Nanobody design against the addiction module toxin RelE

The target was the bacterial addiction module toxin RelE.

Target sequence: MNHKADPPRRYRIHPSNRYERDIGKLKKSGANLQKLEWVIDALVAGKVLPDRYKDHELRGILKGIRECHIAPDWLLMYRKDNQKLILLLVRTGSHRDVLGIE

Starting nanobody, numbered sequentially along the chain: QVQLQESGGGLVQAGGSLRLSCTTSGRTSIIRLLSWFRQAPGEEREFVGAIRLSDGSTYYADSVKGRFTISRDNAKNTFYLQMNSLKTEDTAVYYCAAAVAALARRPEEFQYWGQGTQVTVSS

Predicted structure:
Amino acid sequence: MNHKADPPRRYRIHPSNRYERDIGKLKKSGANLQKLEWVIDALVAGKVLPDRYKDHELRGILKGIRECHIAPDWLLMYRKDNQKLILLLVRTGSHRDVLGIE
Amino acid sequence: QVQLQESGGGLVQAGGSLRLSCTTSGRTSIIRLLSWFRQAPGEEREFVGAIRLSDGSTYYADSVKGRFTISRDNAKNTFYLQMNSLKTEDTAVYYCAAAVAALARRPEEFQYWGQGTQVTVSS
Repeated sequence: MNHKADPPRRYRIHPSNRYERDIGKLKKSGANLQKLEWVIDALVAGKVLPDRYKDHELRGILKGIRECHIAPDWLLMYRKDNQKLILLLVRTGSHRDVLGIE
Repeated sequence: QVQLQESGGGLVQAGGSLRLSCTTSGRTSIIRLLSWFRQAPGEEREFVGAIRLSDGSTYYADSVKGRFTISRDNAKNTFYLQMNSLKTEDTAVYYCAAAVAALARRPEEFQYWGQGTQVTVSS
């Protein structure tokens, strides 16, 4: 008896209001949004990001939120709800803008 | 937020052509994909086609490939669906939609929707 492979899980994106503002700022600064697009597409498809993105869960009050590095000074903060298949986009931008660290 | 508004629907004879428009407004910087869907009575919304904002590439459902073309006019914050060689089975309410992801086909992957415009193709 052959089991059909399950279709890939696809997450529905929910961008936060702050993420929307962050994107506006990045576009004005001339950031290459295609780098971010690739990462978001991979997350939507349920793929594991390559090691170079340094994807990891945050600790403390941000527990449950994940962070990855789009580029050296470019973070994406996100959360996945695996029961509802929701990808919450929390923040994106420089370490300073997202984390308040210079 | 993002708002979308369709226009250009109407009655057209089979074999004819019609162009739909969708204007976008609000926090549009977040949009990476613009799409058309359609829904006939008693059916689910069906993907028609999309245009990726990063490079202008387009992709279409097999049922409309070669007959429908999506294009955009950045100066007017508007994108279009040019429908040629229309068939009676193209009769539906047409919706424009926008997504934060750069690649999507299922309605649930789109965060923003217009109200729809009726297209009726008569024999």

All structures and outcomes below were predicted by computation, and none was checked by experiment.

Step 1. Carrying L103Y in CDR3, the modelled complex appeared far less stable than that of the parent, here the starting design. L103 had made a backbone hydrogen bond to target R10. Tyrosine could in principle make the same bond, but the variant could not be placed reliably, so the cause stayed unclear.

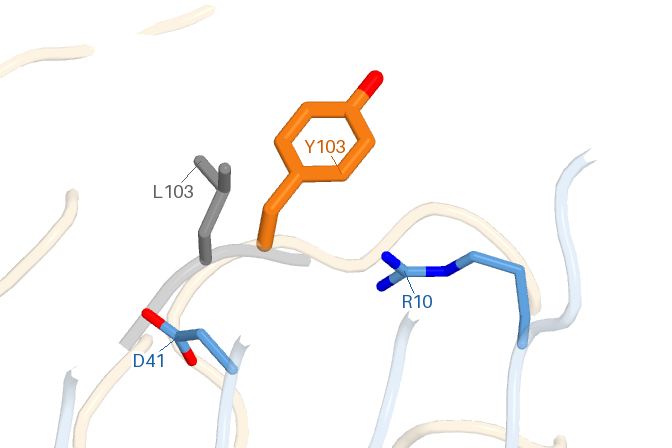
L103Y near target R10 and D41, with the old side chain gray, the new one orange and target residues blue. Dashes in these pictures mark polar contacts in a single prediction; the discussion ignores those that don't recur across predictions.

Step 2. Once S54F was made in CDR2, the binder was predicted to grip RelE far more loosely than the parent. The small, polar serine had rested against target Q34, whereas phenylalanine gave no dependable binding arrangement from which to read a cause.

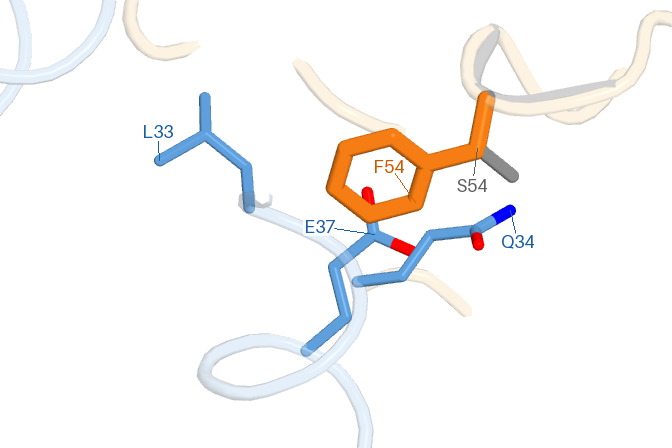
S54F laid onto the parent's pose, near target L33, Q34 and E37.

Step 3. The CDR1 substitution I30F sharply diminished predicted binding relative to the parent. I30 had lain against target P15, Y19 and E20, and the variant found no convincing position. A rigid aromatic ring may have been too large for this spot.

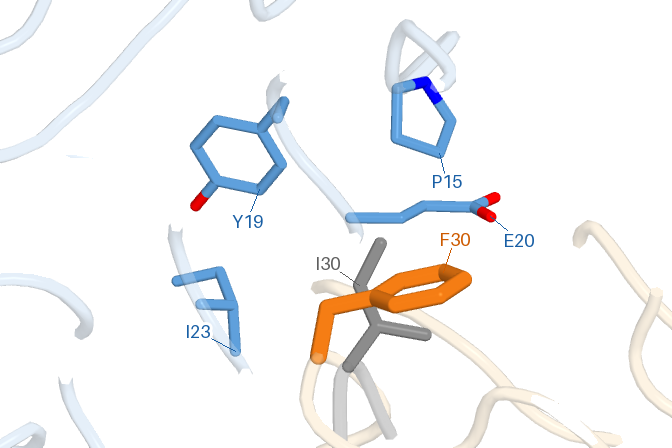
I30F laid onto the parent's pose, near target P15, Y19, E20 and I23.

Step 4. In the E109D variant, predicted recognition of RelE improved over the parent. Both acids at this CDR3 position touched target R10 and formed a salt bridge with it, while binder R32 lost contact with target E37. The shorter side chain may have held the charge pair with less flexibility, though the contacts did not establish this. E109D was carried forward.

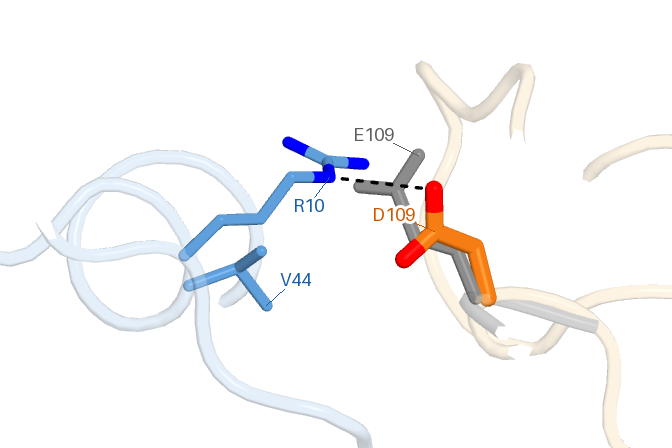
E109D with target R10 and V44.

Step 5. With Y112D in CDR3, the modelled complex appeared far less stable than the parent's. Y112 had hydrogen-bonded to target E20, and the variant had no reliable placement. Aspartate probably removed a hydrogen bond donor while bringing a negative charge toward the target's acid.

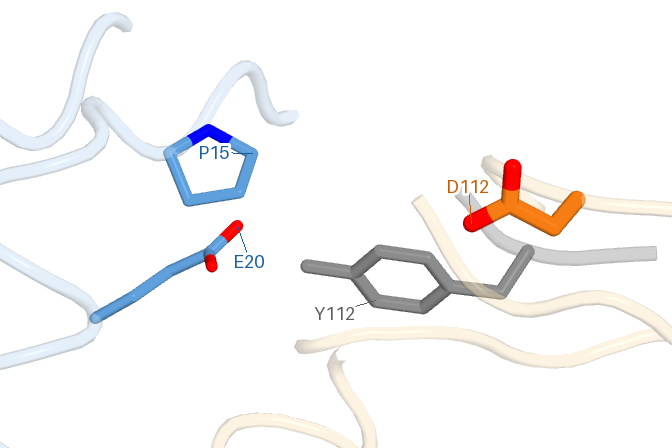
Y112D with target P15 and E20.

Step 6. Once S29F and I30S were made together in CDR1, the expected grip was far looser than the parent's. Position 29 spread from target K27 to G24 and K28 as well, while position 30 traded packing against P15, Y19 and E20 for a hydrogen bond to E20. Among other shifts, binder R27 lost its salt bridge to target E20, and binder R32 gained one to target D41. Neither substitution could be blamed alone.

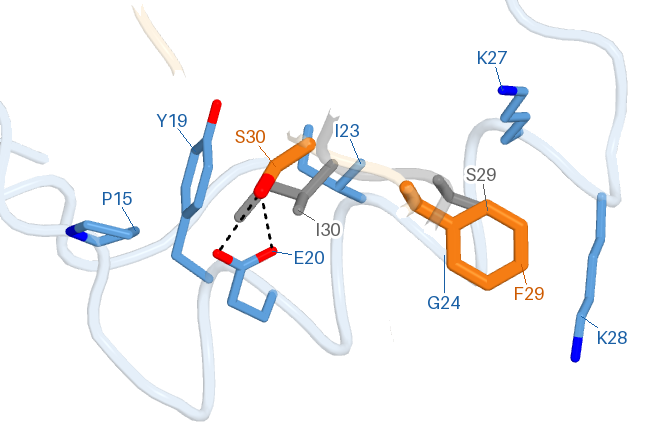
S29F and I30S with target P15, Y19, E20, G24, K27 and K28.

Step 7. S29R greatly diminished computed binding compared with the parent. Serine had touched target K27, whereas arginine lay against E20 and G24 and hydrogen-bonded to the E20 backbone. Binder Y112 lost its bond to target E20, and binder R32 approached the likewise positive target K27. These disturbances plausibly outweighed the new bond.

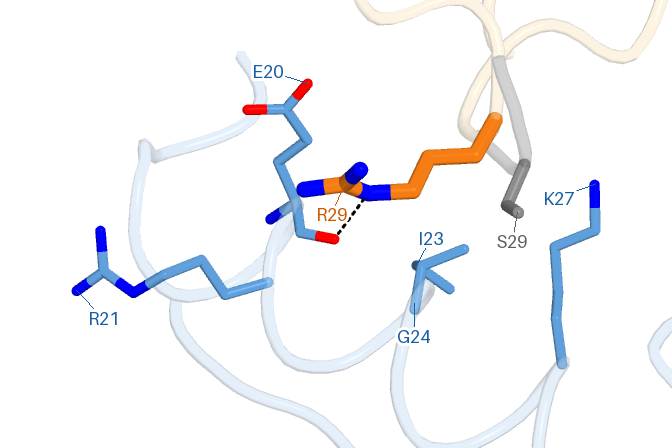
S29R with target E20, G24 and K27.

Step 8. In the variant combining S54W in CDR2 with A101Y in CDR3, predicted recognition was poorer than in the parent. W54 kept the contact with target Q34. A101 had only grazed the target, while tyrosine pressed against its I13, E37, I40 and D41. Neighbouring binder A102 lost its contact with E37 and its backbone hydrogen bond to D41, a possible cost that could not be assigned to either substitution alone.

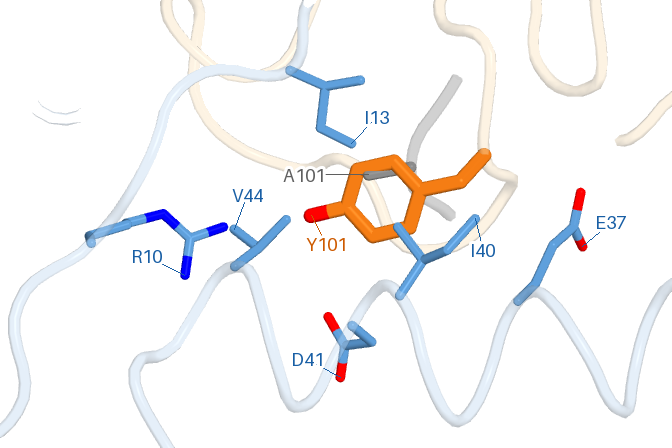
A101Y with target I13, E37, I40 and D41.

Step 9. Carrying S29W, the modelled complex appeared less stable than the parent's. Tryptophan left target K27 for I23 and G24 and hydrogen-bonded to the E20 backbone. Binder I30 gained target I23 but lost P15 and Y19, suggesting that bulk at position 29 displaced its neighbour.

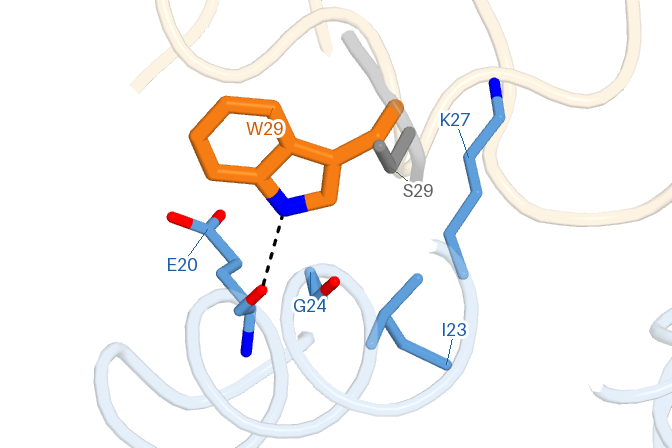
S29W with target E20, I23, G24 and K27.

Step 10. Once I30V was made, the binder was predicted to hold RelE more tightly than the parent. Of target P15, Y19 and E20, valine kept only Y19, but binder V100 now reached P15. Trimming a methyl group while staying hydrophobic may have let CDR1 and CDR3 settle better together. I30V joined E109D in the parent.

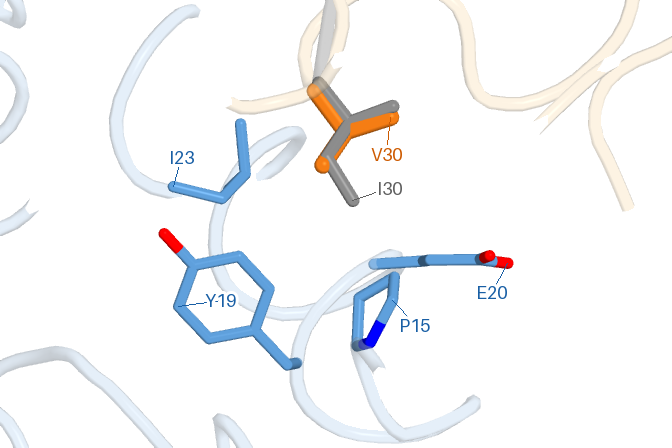
I30V with target P15, Y19, E20 and I23.

Step 11. Q111M in CDR3 left predicted binding far below the parent's. Glutamine had touched target I13 and P15 and hydrogen-bonded to the I13 backbone. Methionine has similar length but no amide, and losing that bond may explain why no trustworthy placement emerged.

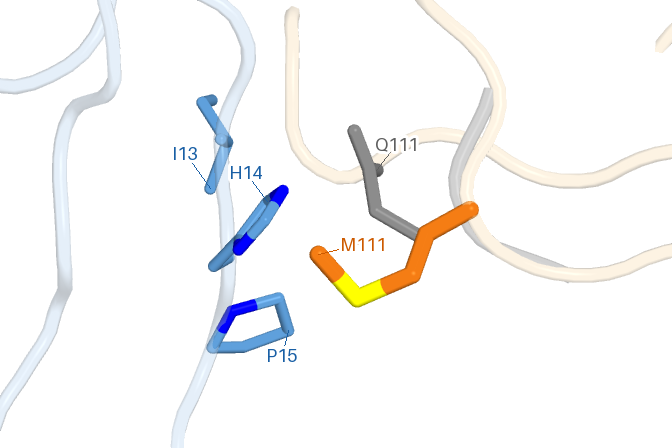
Q111M laid onto the parent's pose, near target I13, H14 and P15.

Step 12. In the R27Y variant, modelled recognition was far poorer than in the parent. This CDR1 position still lay against target E20 and R21, but its salt bridge to E20 disappeared, as did the bond from binder A102 to target D41. Pairing with E20 apparently mattered more than relieving repulsion from R21.

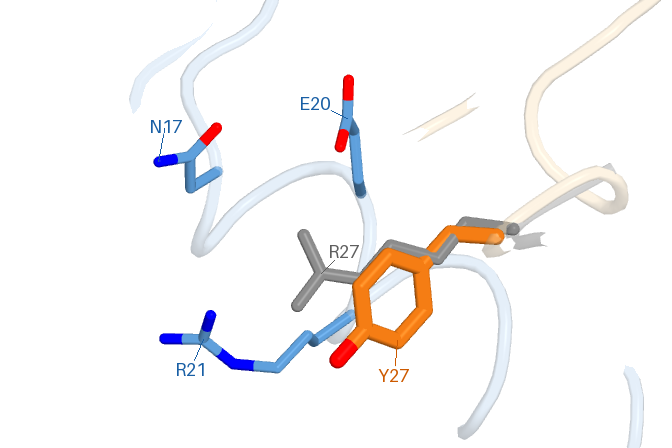
R27Y with target N17, E20 and R21.

Step 13. With A101V, the computed complex appeared far less stable than the parent's. Alanine had brushed target I13 and D41. Valine made fuller contact with I13, but binder V100 lost target P15, and binder A102 lost its backbone bond to D41. That bond had also vanished in step 8, suggesting that larger residues here unseated the loop.

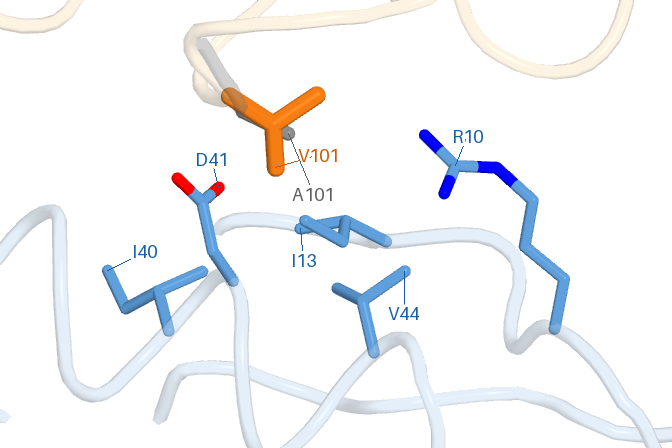
A101V with target I13, I40 and D41.

Step 14. Once A104D was made in CDR3, the predicted grip was looser than the parent's. Alanine had scarcely reached target R10, while aspartate formed a salt bridge with it. Despite further polar gains in CDR1, binder S54, V100 and A102 lost their respective contacts with target Q34, P15 and E37. With binder D109 already paired to R10, another acid may have added too little to compensate.

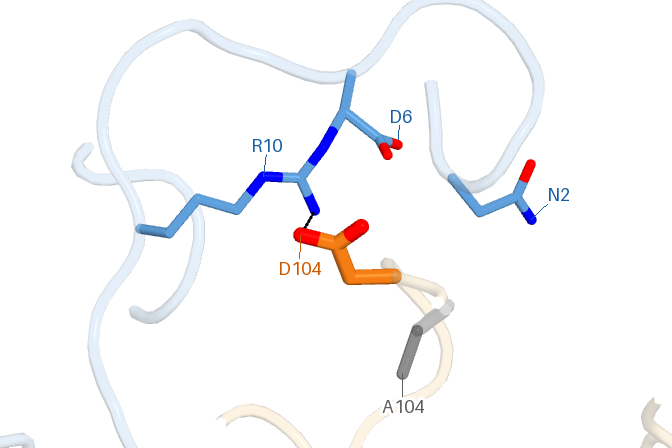
A104D with target N2, D6 and R10.

Step 15. L103F preserved predicted binding at about the parent's level. Phenylalanine kept the backbone bond to target R10 and added contact with D41 without evident benefit, so leucine stayed. Since a ring was tolerated, tyrosine's hydroxyl may have been the problem in step 1, although the parent had since changed.

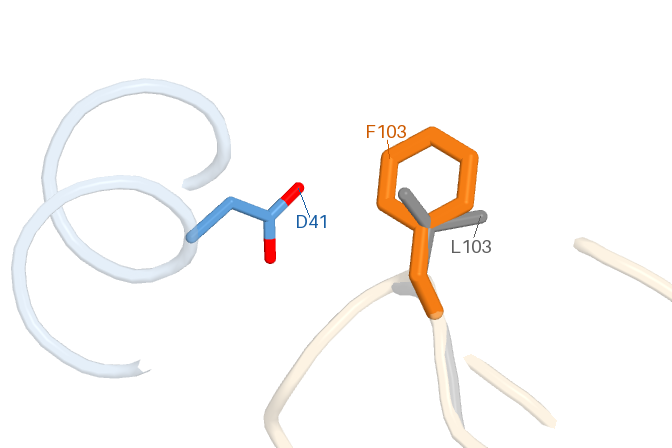
L103F with target D41.

Step 16. In the variant with S29A in CDR1 and V100I in CDR3, predicted recognition improved over the parent. A29 touched target I23 and K27, as serine had. I100 kept target I13 and P15 and extended to I40, while binder Q111 lost P15. Better filling of this hydrophobic patch was a plausible reason, but neither substitution was tested alone. Both were carried forward.

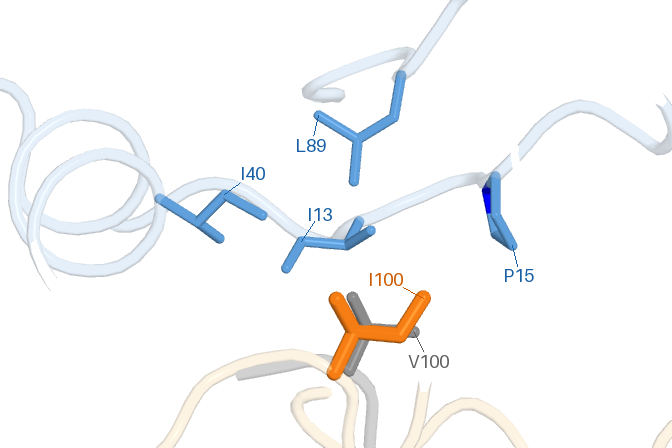
V100I with target I13, P15, I40 and L89.

Step 17. Carrying I100M, the modelled complex appeared less stable than the parent's. Methionine kept target I13 and P15 but exchanged I40 for Y19, which binder V30 then no longer touched. The longer, flexible chain seemed to intrude on CDR1's packing, and isoleucine was retained.

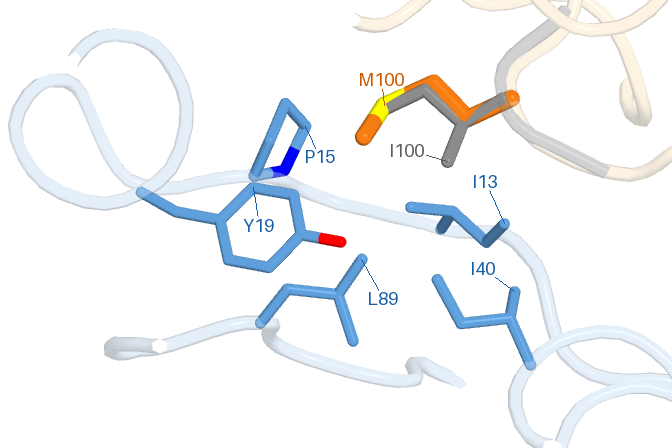
I100M with target I13, P15, Y19 and I40.

The best design came from step 16 and carried S29A, I30V, V100I and E109D. It was predicted to bind far better than the starting nanobody, with a confidently modelled interface.

Final sequence: QVQLQESGGGLVQAGGSLRLSCTTSGRTAVIRLLSWFRQAPGEEREFVGAIRLSDGSTYYADSVKGRFTISRDNAKNTFYLQMNSLKTEDTAVYYCAAAIAALARRPEDFQYWGQGTQVTVSS

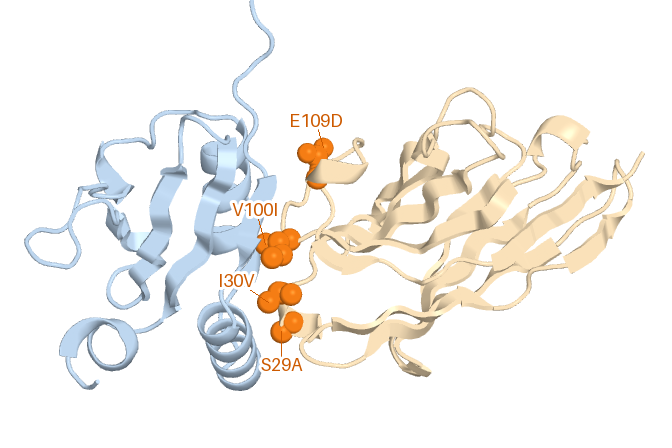
The whole final complex, with RelE pale blue, the nanobody pale orange and side chains that differ from the start as orange spheres.

Against RelE, the predictions favored closely fitted aliphatic side chains at the hydrophobic centre of the site. Binder I100 covered target I13, P15 and I40, while binder V30 met target Y19, E20 and I23 in the final model. Their neighbours at positions 29 and 101 did best when small, and both were alanine in the best design.

Around that centre, the predictions favored specific polar partners. These were arginine at binder position 27 and a hydrogen-bonding tyrosine at 112 for target E20, glutamine at 111 for the target I13 backbone, and aspartate at 109 for target R10. The final model also held backbone hydrogen bonds from binder A102 and L103 to target D41 and R10, and a salt bridge from binder R32 to target E37.

The predictions argued against bulk at binder positions 29 and 101, aromatic rings at 30 and 54, methionine at 100, tyrosine at 103 and an extra acid at 104. New contacts that displaced existing ones generally lowered predicted binding, while the gains came from conservative substitutions that kept the polar anchors in place.